# Side-chain replacements in a minibinder against a bacterial response regulator

The target was a response regulator from Gammaproteobacteria, possibly a single domain of a larger protein. The binder was a helical design of 78 residues. Every structure and binding effect described here was predicted by computation, and none was measured.

Target sequence: MSKLLFIDDDAFILRAYQRMLRGTAYQGFYLQQPEQLWQQAYLDSVQIALVDQQMPRISGTELLLQLQHDYPAIQRVLISGDLQLALSQQATVLTLHASLTKPCSKVALLDCLQRLSGGLIANT

Starting binder sequence: FEGLSDEEKKALIAEHLKQLSARIKELAELIKNNKGSEKYDNYKEDYATAKEMYKMHSDGGFEHLESLVERFDLFMNN

This is the structural model for those sequences.
């Protein structure tokens, strides 16, 4: 069972992701306060992190860069309402495994998760 | 949303409230008819979310309209 981490400062959005996973084989963890990431016991077991770009004190690309450094085995997915802008602004050393545009539909989310779970191909 | 007049924004909120009201009524019936199933807890969660979203649309001015529309779309279309 693939273990997923969703990070978004909007509790309604996190609940929407939880609803999308109903009846699937995925186990989701939901973090509303990104500053608390490094204290989460589940972090060692997470396989895919899906992180929102626009959060108050740290951007999604900044947080994903920290994850790339400290937890490189976790696959990194960026979620953004303006994905083109977010990608143009990210650090050149950050490698994402996938990206999703907000609003993120259930079909788009599950297709992304299936690609990442079915094979290890770096998204460029 | 900057392109919408205040009347157009009010009409959008009113349409969302109409759809949320209909969904709340539907969920109330599903809760009544599905006691003791795994779906029961899902319907209760959706009912609580729909009522909370109805309150947000009812209480808000237009300052958070983009966020309300995003939340509405994710909830109602997924």
């Amino acid at each position: 069972m693939s273990k997923l981490l969703f990070i978004d400062d909007d509790a309604f959005i996190l609940r929407a992701y939880q609803r999308m996973l109903r009846g699937t084989a995925y186990q989701g963890f939901y973090l509303q306060q990104p500053e608390q990431l490094w204290q989460q016991a589940y972090l060692d077991s997470v396989q895919i992190a899906l992180v929102d770009q626009q959060m108050p004190r740290i951007s999604g690309t900044e947080l994903l860069l920290q994850l790339q450094h400290d937890y490189p085995a976790i696959q990194r997915v960026l979620i953004s309402g303006d994905l083109q802008l977010a990608l143009s602004q990210q650090a050149t050393v950050l490698t994402l495994h996938a990206s999703l545009t907000k609003p993120c539909s259930k079909v788009a989310l599950l297709d992304c998760l299936q690609r990442l779970s079915g094979g290890l191909i770096a998204n460029t | 949303f900057e392109g919408l007049s205040d009347e157009e924004k009010k009409a959008l909120i009113a349409e969302h409230l109409k759809q949320l009201s209909a969904r709340i009524k539907e969920l109330a019936e599903l809760i009544k008819n599905n006691k003791g199933s795994e779906k029961y807890d899902n319907y209760k969660e959706d009912y609580a979310t729909a009522k909370e979203m109805y309150k947000m649309h009812s209480d808000g001015g237009f300052e958070h309209l983009e966020s309300l529309v995003e939340r509405f779309d994710l909830f109602m279309n997924n």

The site on the target combined a helical face, bearing F12, I13, R15, A16, R19 and M20, with nearby D10, R22 and the stretch from K102 to K106. The binder met it with helices 2 and 3 and its last residue. Each variant was compared with its parent, the best design up to that point, which was kept unless the variant surpassed it.

## The helical face and its arginines

D46H/M53S/M56L/R71H was a much poorer predicted binder than the starting design. In helix 2, D46 had formed salt bridges with target R19 and R22, while M53 and M56 lay against target F12. R71 in helix 3 had paired with target D10. Histidine, being mostly uncharged, would replace neither charge well, but the variant had no reliable pose in which to examine this.

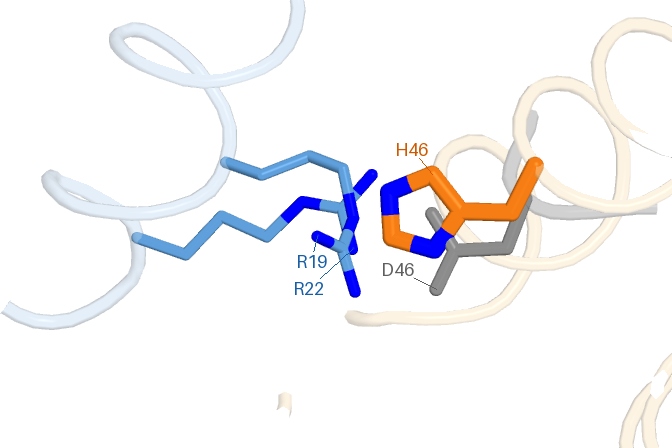
D46H overlaid on the parent's pose near target R19 and R22, with the old side chain gray, the new one orange and target residues blue. Throughout, dashed lines are the polar contacts of just the one model drawn; the description keeps to bonds found in a majority of the models.

D46W/N78V was predicted to weaken binding greatly, and its position on the target was uncertain. Tryptophan removed the carboxylate facing target R19 and R22. At the binder's end, N78 had touched target M20 and hydrogen-bonded to the backbone of K106, a bond that a valine side chain cannot make. Either loss may have mattered.

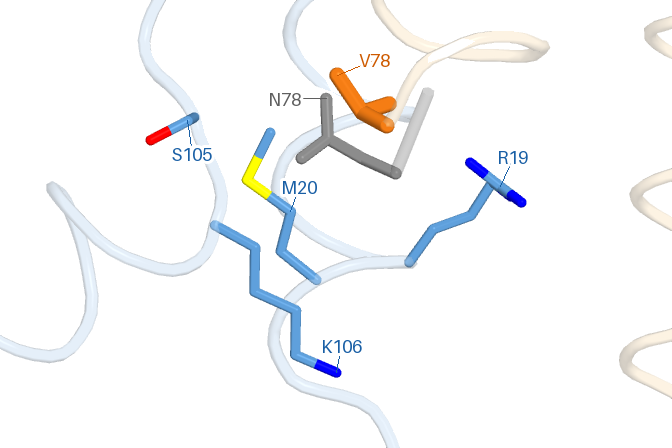
N78V overlaid on the parent's pose beside target R19, M20, S105 and K106.

The helix 3 pair E70R/F75K was predicted to be strongly deleterious. E70 had formed a salt bridge with target K102, and F75 had rested against target R19. No dependable complex emerged, plausibly because both replacements brought positive charge toward positive target residues.

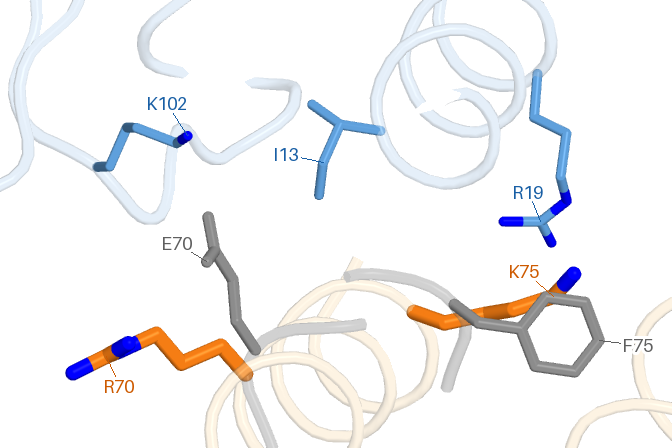
E70R/F75K on the parent's pose, with target I13, R19 and K102.

By the computed score, L74E/F75M was far inferior, and it could not be placed with confidence. L74 had covered target I13 and A16, a nonpolar patch where a carboxylate would probably be costly to bury. The simultaneous loss of the F75 ring beside target R19 could also have contributed.

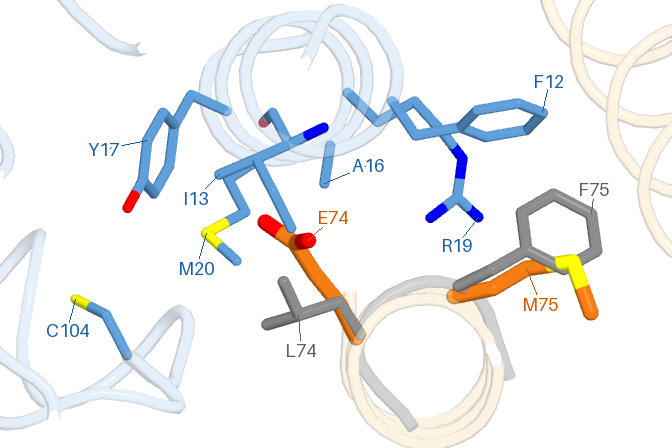
L74E/F75M on the parent's pose, with target residues including I13, A16 and R19.

N42Q/S67V gave a far poorer predicted binder with no settled pose. N42 in helix 2 had hydrogen-bonded to target R22, whereas S67 in helix 3 only grazed target D10. A longer amide might have missed that bond, but these contacts hardly explained so large an effect.

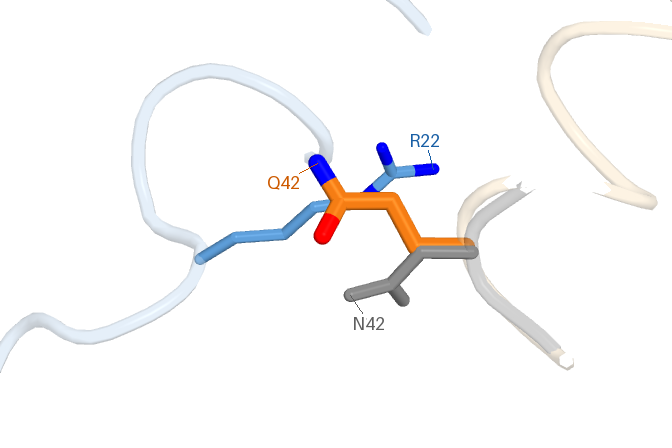
N42Q superimposed on the parent's pose next to target R22.

## The charged edges of the site

E45T/E52D, both in helix 2, was predicted to weaken binding. E45 had formed a salt bridge with target R22, which threonine scarcely reached. E52 had paired with target R15 and leaned on F12, but aspartate held no lasting contact. Since D52 kept the charge, side-chain length appeared to matter there too.

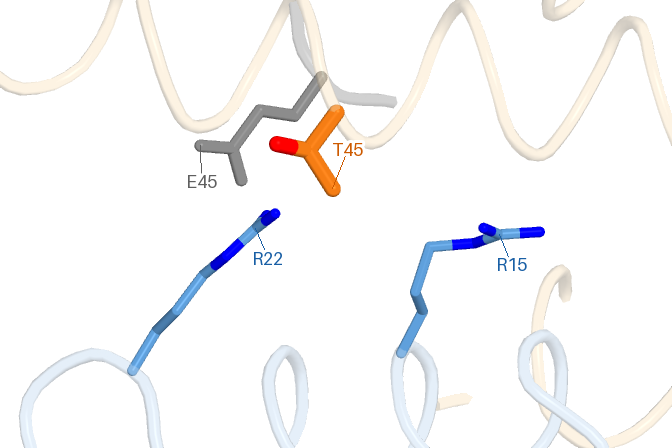
E45T with target R15 and R22.

E70F/N78D was a poorer predicted binder. F70 lay against target I13, K102 and P103 but could not keep the salt bridge to K102. D78 turned to pair with target R19, giving up M20 and the backbone of K106. The new contacts apparently did not repay those lost.

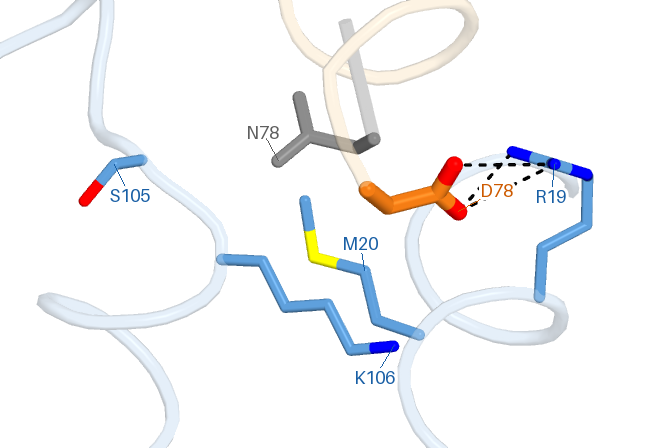
N78D among target R19, M20, S105 and K106.

The prediction for N42E/E52K/E70K/F75M was strongly deleterious, with no trustworthy pose. The lysines reversed charges that had paired with target R15 and K102, so repulsion was a likely cause. The changes at binder position 42, facing target R22, and 75, facing R19, could not be judged separately.

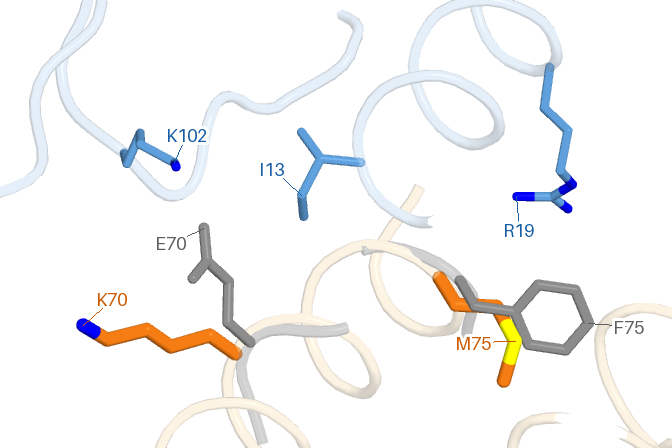
E70K/F75M placed on the parent's pose near target I13, R19 and K102.

N42V/D46W/R71K/F75M was likewise far inferior by the computed score and lacked a convincing pose. V42 and W46 removed the polar groups that had held target R19 and R22, perhaps leaving those arginines poorly compensated. K71 kept the charge suited to target D10 but changed its shape, while M75 replaced the ring beside R19.

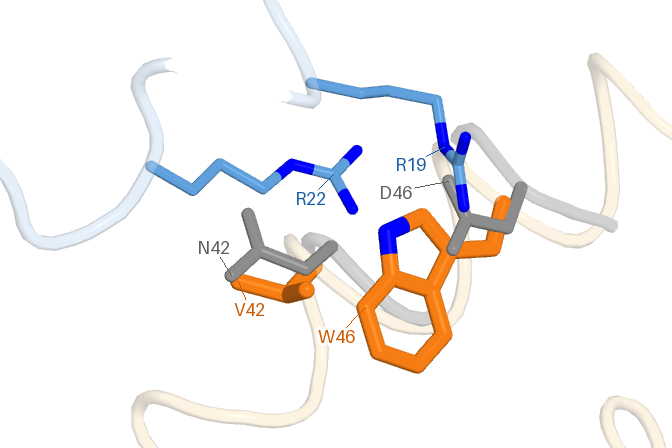
D46W/N42V placed on the parent's pose near target R19 and R22.

## The K102 loop and the neighboring helix

M56Q/E70M was predicted to strengthen binding and became the parent. Q56 still lay against target F12. M70 gave up target I13 and the salt bridge to K102, settling instead along K102 and P103, and binder D73 and L74 also gained contact with P103. A flexible nonpolar chain may have suited the proline ring and the hydrocarbon part of the lysine, although the effect of Q56 was not separated.

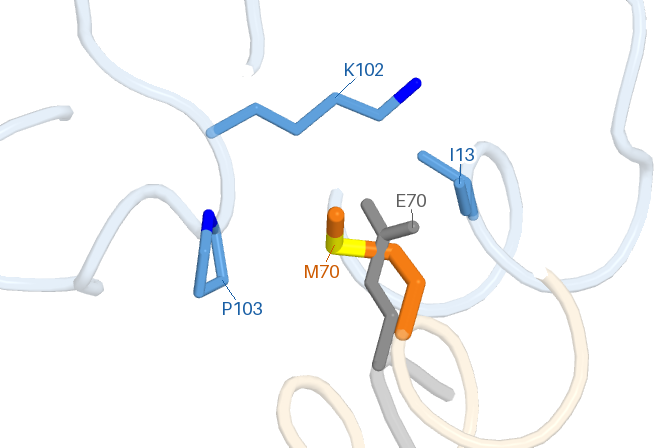
E70M with target I13, K102 and P103.

S67Y/M70V/R71N/N78R was a much poorer predicted binder, for which no reliable complex was obtained. Valine shortened the side chain on target K102 and P103, asparagine removed the charge paired with target D10, and arginine replaced the amide bonded to the K106 backbone. Y67 added bulk where serine had held no stable contact. The harm could not be apportioned.

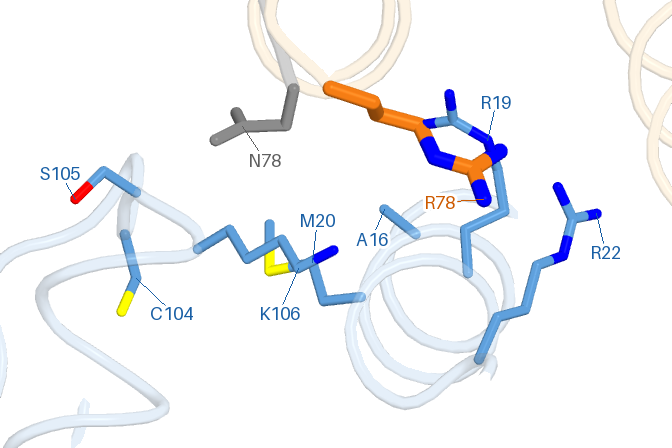
N78R overlaid on the parent's pose, with target residues including R19, M20, S105 and K106.

T49F/E52P was predicted to be deleterious. F49 extended the threonine's contact with target F12 to R15 and A16, but P52 lost both F12 and the salt bridge to R15. Binder Q56 also left F12, and N42 lost its hydrogen bond to target R22. Proline, which lacks a backbone NH, may have disturbed helix 2.

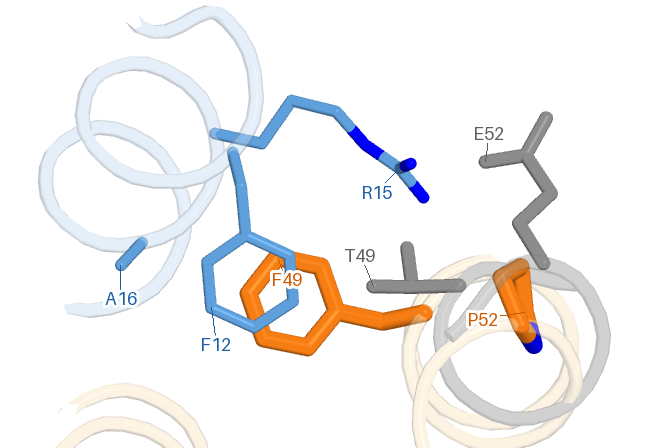
T49F/E52P against target F12, R15 and A16.

Q56E/L74Y was a better predicted binder and was carried forward. E56 stayed against target F12. Y74 kept the leucine's contacts with target I13, A16, P103 and C104, reached Y17, M20 and K102, and hydrogen-bonded to Y17 and the backbone of C104. A ring filling the space between helix and loop, tipped by a bonding hydroxyl, offered a plausible explanation, though Y74 was not tested alone.

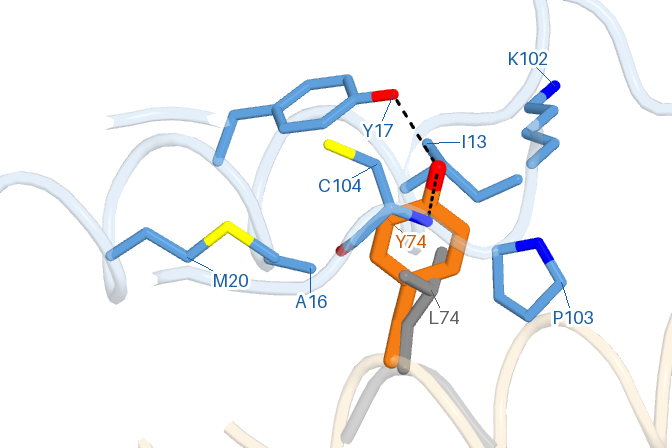
L74Y among target I13, A16, Y17, M20, K102, P103 and C104.

D46E/R71M/D73E/F75L was predicted to weaken binding severely and left the pose unresolved. M71 could not maintain the salt bridge to target D10, and L75 removed the aromatic face from target R19. The longer acids at 46 and 73 kept their charge but may have fitted less well against target R19 and R22 and against P103, respectively.

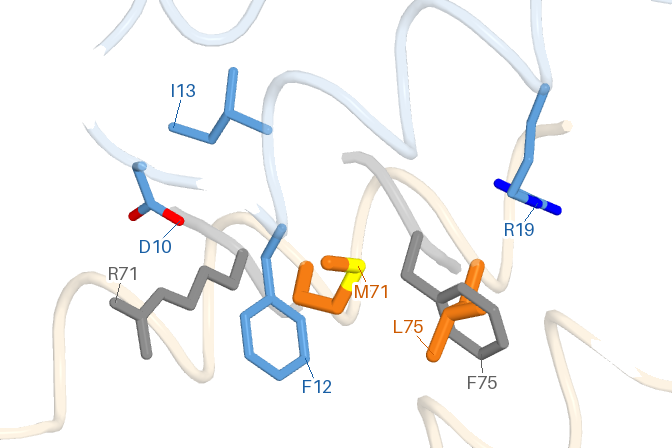
R71M/F75L on the parent's pose, with target D10, F12, I13 and R19.

## Around F12 and along helix 3

F1M/E2A/E56L/S67V was predicted to be beneficial and became the parent. Binder positions 1 and 2 made no lasting target contact before or after, and V67 merely brushed target D10. L56 lay against target F12, as glutamate had, and its nonpolar chain may have matched the ring better. The contacts did not clearly explain the gain. Both L56 and V67 had appeared earlier in much poorer variants, showing how little a combined result says about each replacement.

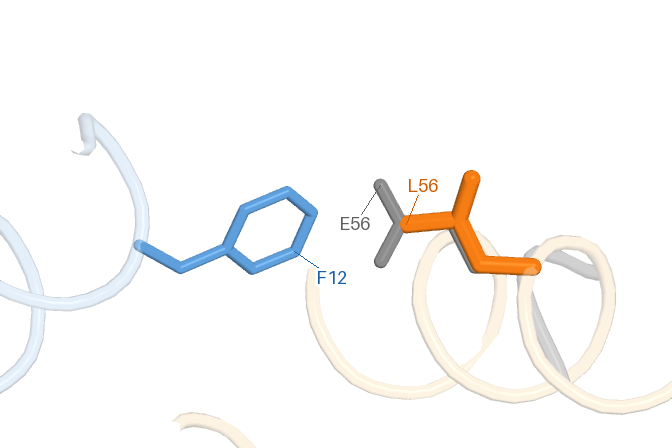
E56L beside target F12.

E52R/L56F was inferior by the computed score. R52 put a positive charge close to target R15, where a salt bridge had been, and F56 did not stay in contact with target F12. Binder T49 also lost a hydrogen bond to R15, and R71 its packing against target D10. Repulsion and looser packing probably acted together.

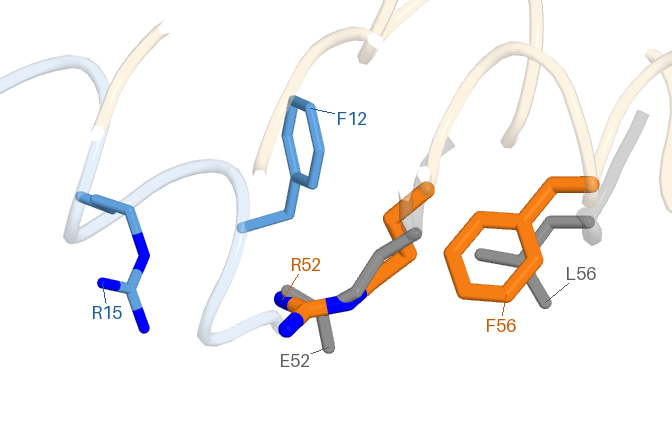
E52R/L56F with target F12 and R15.

N42Q/M70Q/R71F/F75Y proved a far poorer predicted binder, with no credible pose. F71 removed the positive partner of target D10, and Q70 put a polar amide where methionine had covered target K102 and P103. Either could have been costly, as could the smaller changes beside target R22 (Q42) and R19 (Y75).

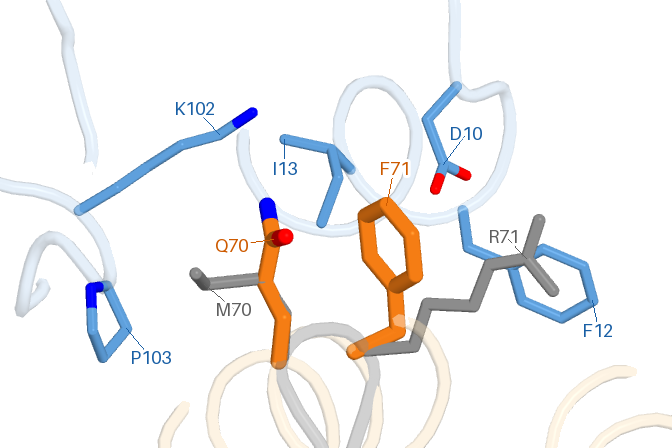
R71F/M70Q superimposed on the parent's pose near target D10, F12, I13, K102 and P103.

N42D/T49Q/F75E/N78Q was predicted to weaken binding. D42 and E75 made new salt bridges with target R22 and R19, and Q49 retained target F12 and the hydrogen bond to R15. However, position 75 lost its packing and backbone bond to R19, and Q78 only skimmed target R19, M20 and K106, forfeiting the asparagine's hydrogen bonds. Added charge pairing seemed insufficient to replace a close fit.

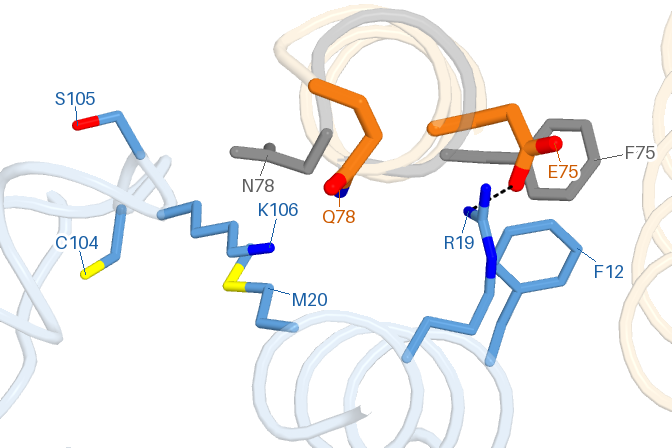
N78Q/F75E with target residues including R19, M20, S105 and K106.

L56W/Y74H was predicted to be strongly deleterious. W56 still touched target F12, and H74 kept the hydrogen bond to the target C104 backbone. The smaller ring nevertheless lost its packing on target A16, M20 and C104 and its hydrogen bond to Y17. Elsewhere, binder N78 gained packing on target K106, while R71 lost it on D10. Incomplete filling at 74 was a likely cause, though W56 could not be excluded.

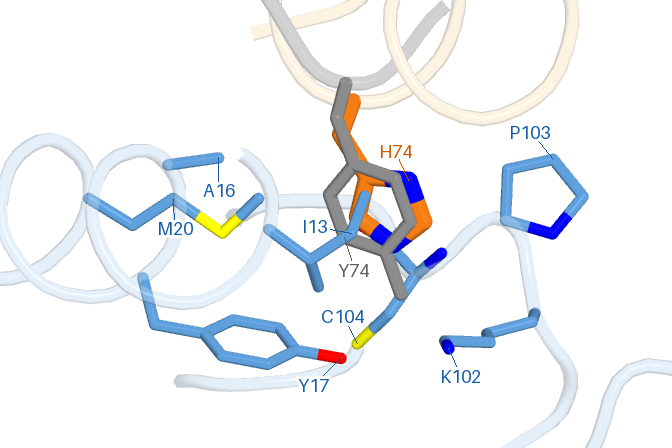
Y74H among target I13, A16, Y17, M20, K102, P103 and C104.

## The interface as a whole

The best design carried F1M/E2A/M56L/S67V/E70M/L74Y relative to the start. It was a far better predicted binder than the starting design, and its interface was modelled with confidence.

Final binder sequence: MAGLSDEEKKALIAEHLKQLSARIKELAELIKNNKGSEKYDNYKEDYATAKEMYKLHSDGGFEHLEVLVMRFDYFMNN

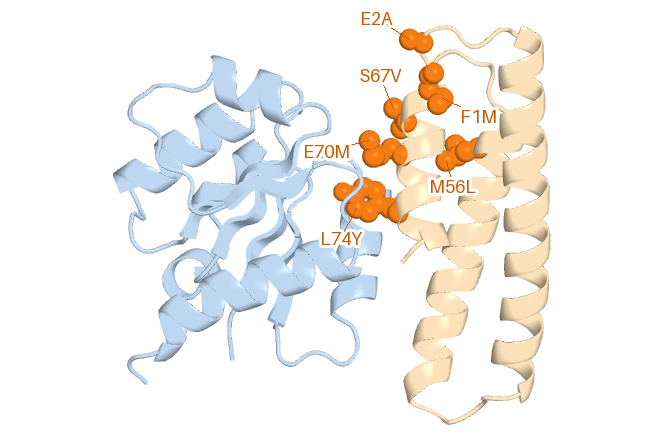
The final complex, with the target pale blue, the binder pale orange and side chains that differ from the start as orange spheres.

The predictions favored a closely packed center with matched charges around it, although every variant combined replacements, so individual preferences remained inferences. On helix 3, they favored tyrosine at 74, bridging the target's helix and loop and bonding to Y17 and C104, with flexible, nonpolar methionine at 70 over K102 and P103. Target F12 was covered by binder T49, E52, M53, L56 and R71. Position 56 accepted several side chains, with leucine in the best design and aromatic rings only in poorer ones.

At the edges, the predictions favored acids at binder 45, 46 and 52 for target R22, R19 and R15, and arginine at 71 for target D10. They also favored keeping N42 against target R22, F75 against R19 and N78 at the K106 backbone, since every variant that changed one of these fared worse. The features to avoid were positive charges facing the target's arginines or K102, an acid or a smaller ring at 74, proline within helix 2, shortened acids that no longer reached their partners, and new salt bridges gained at the expense of packing and backbone hydrogen bonds.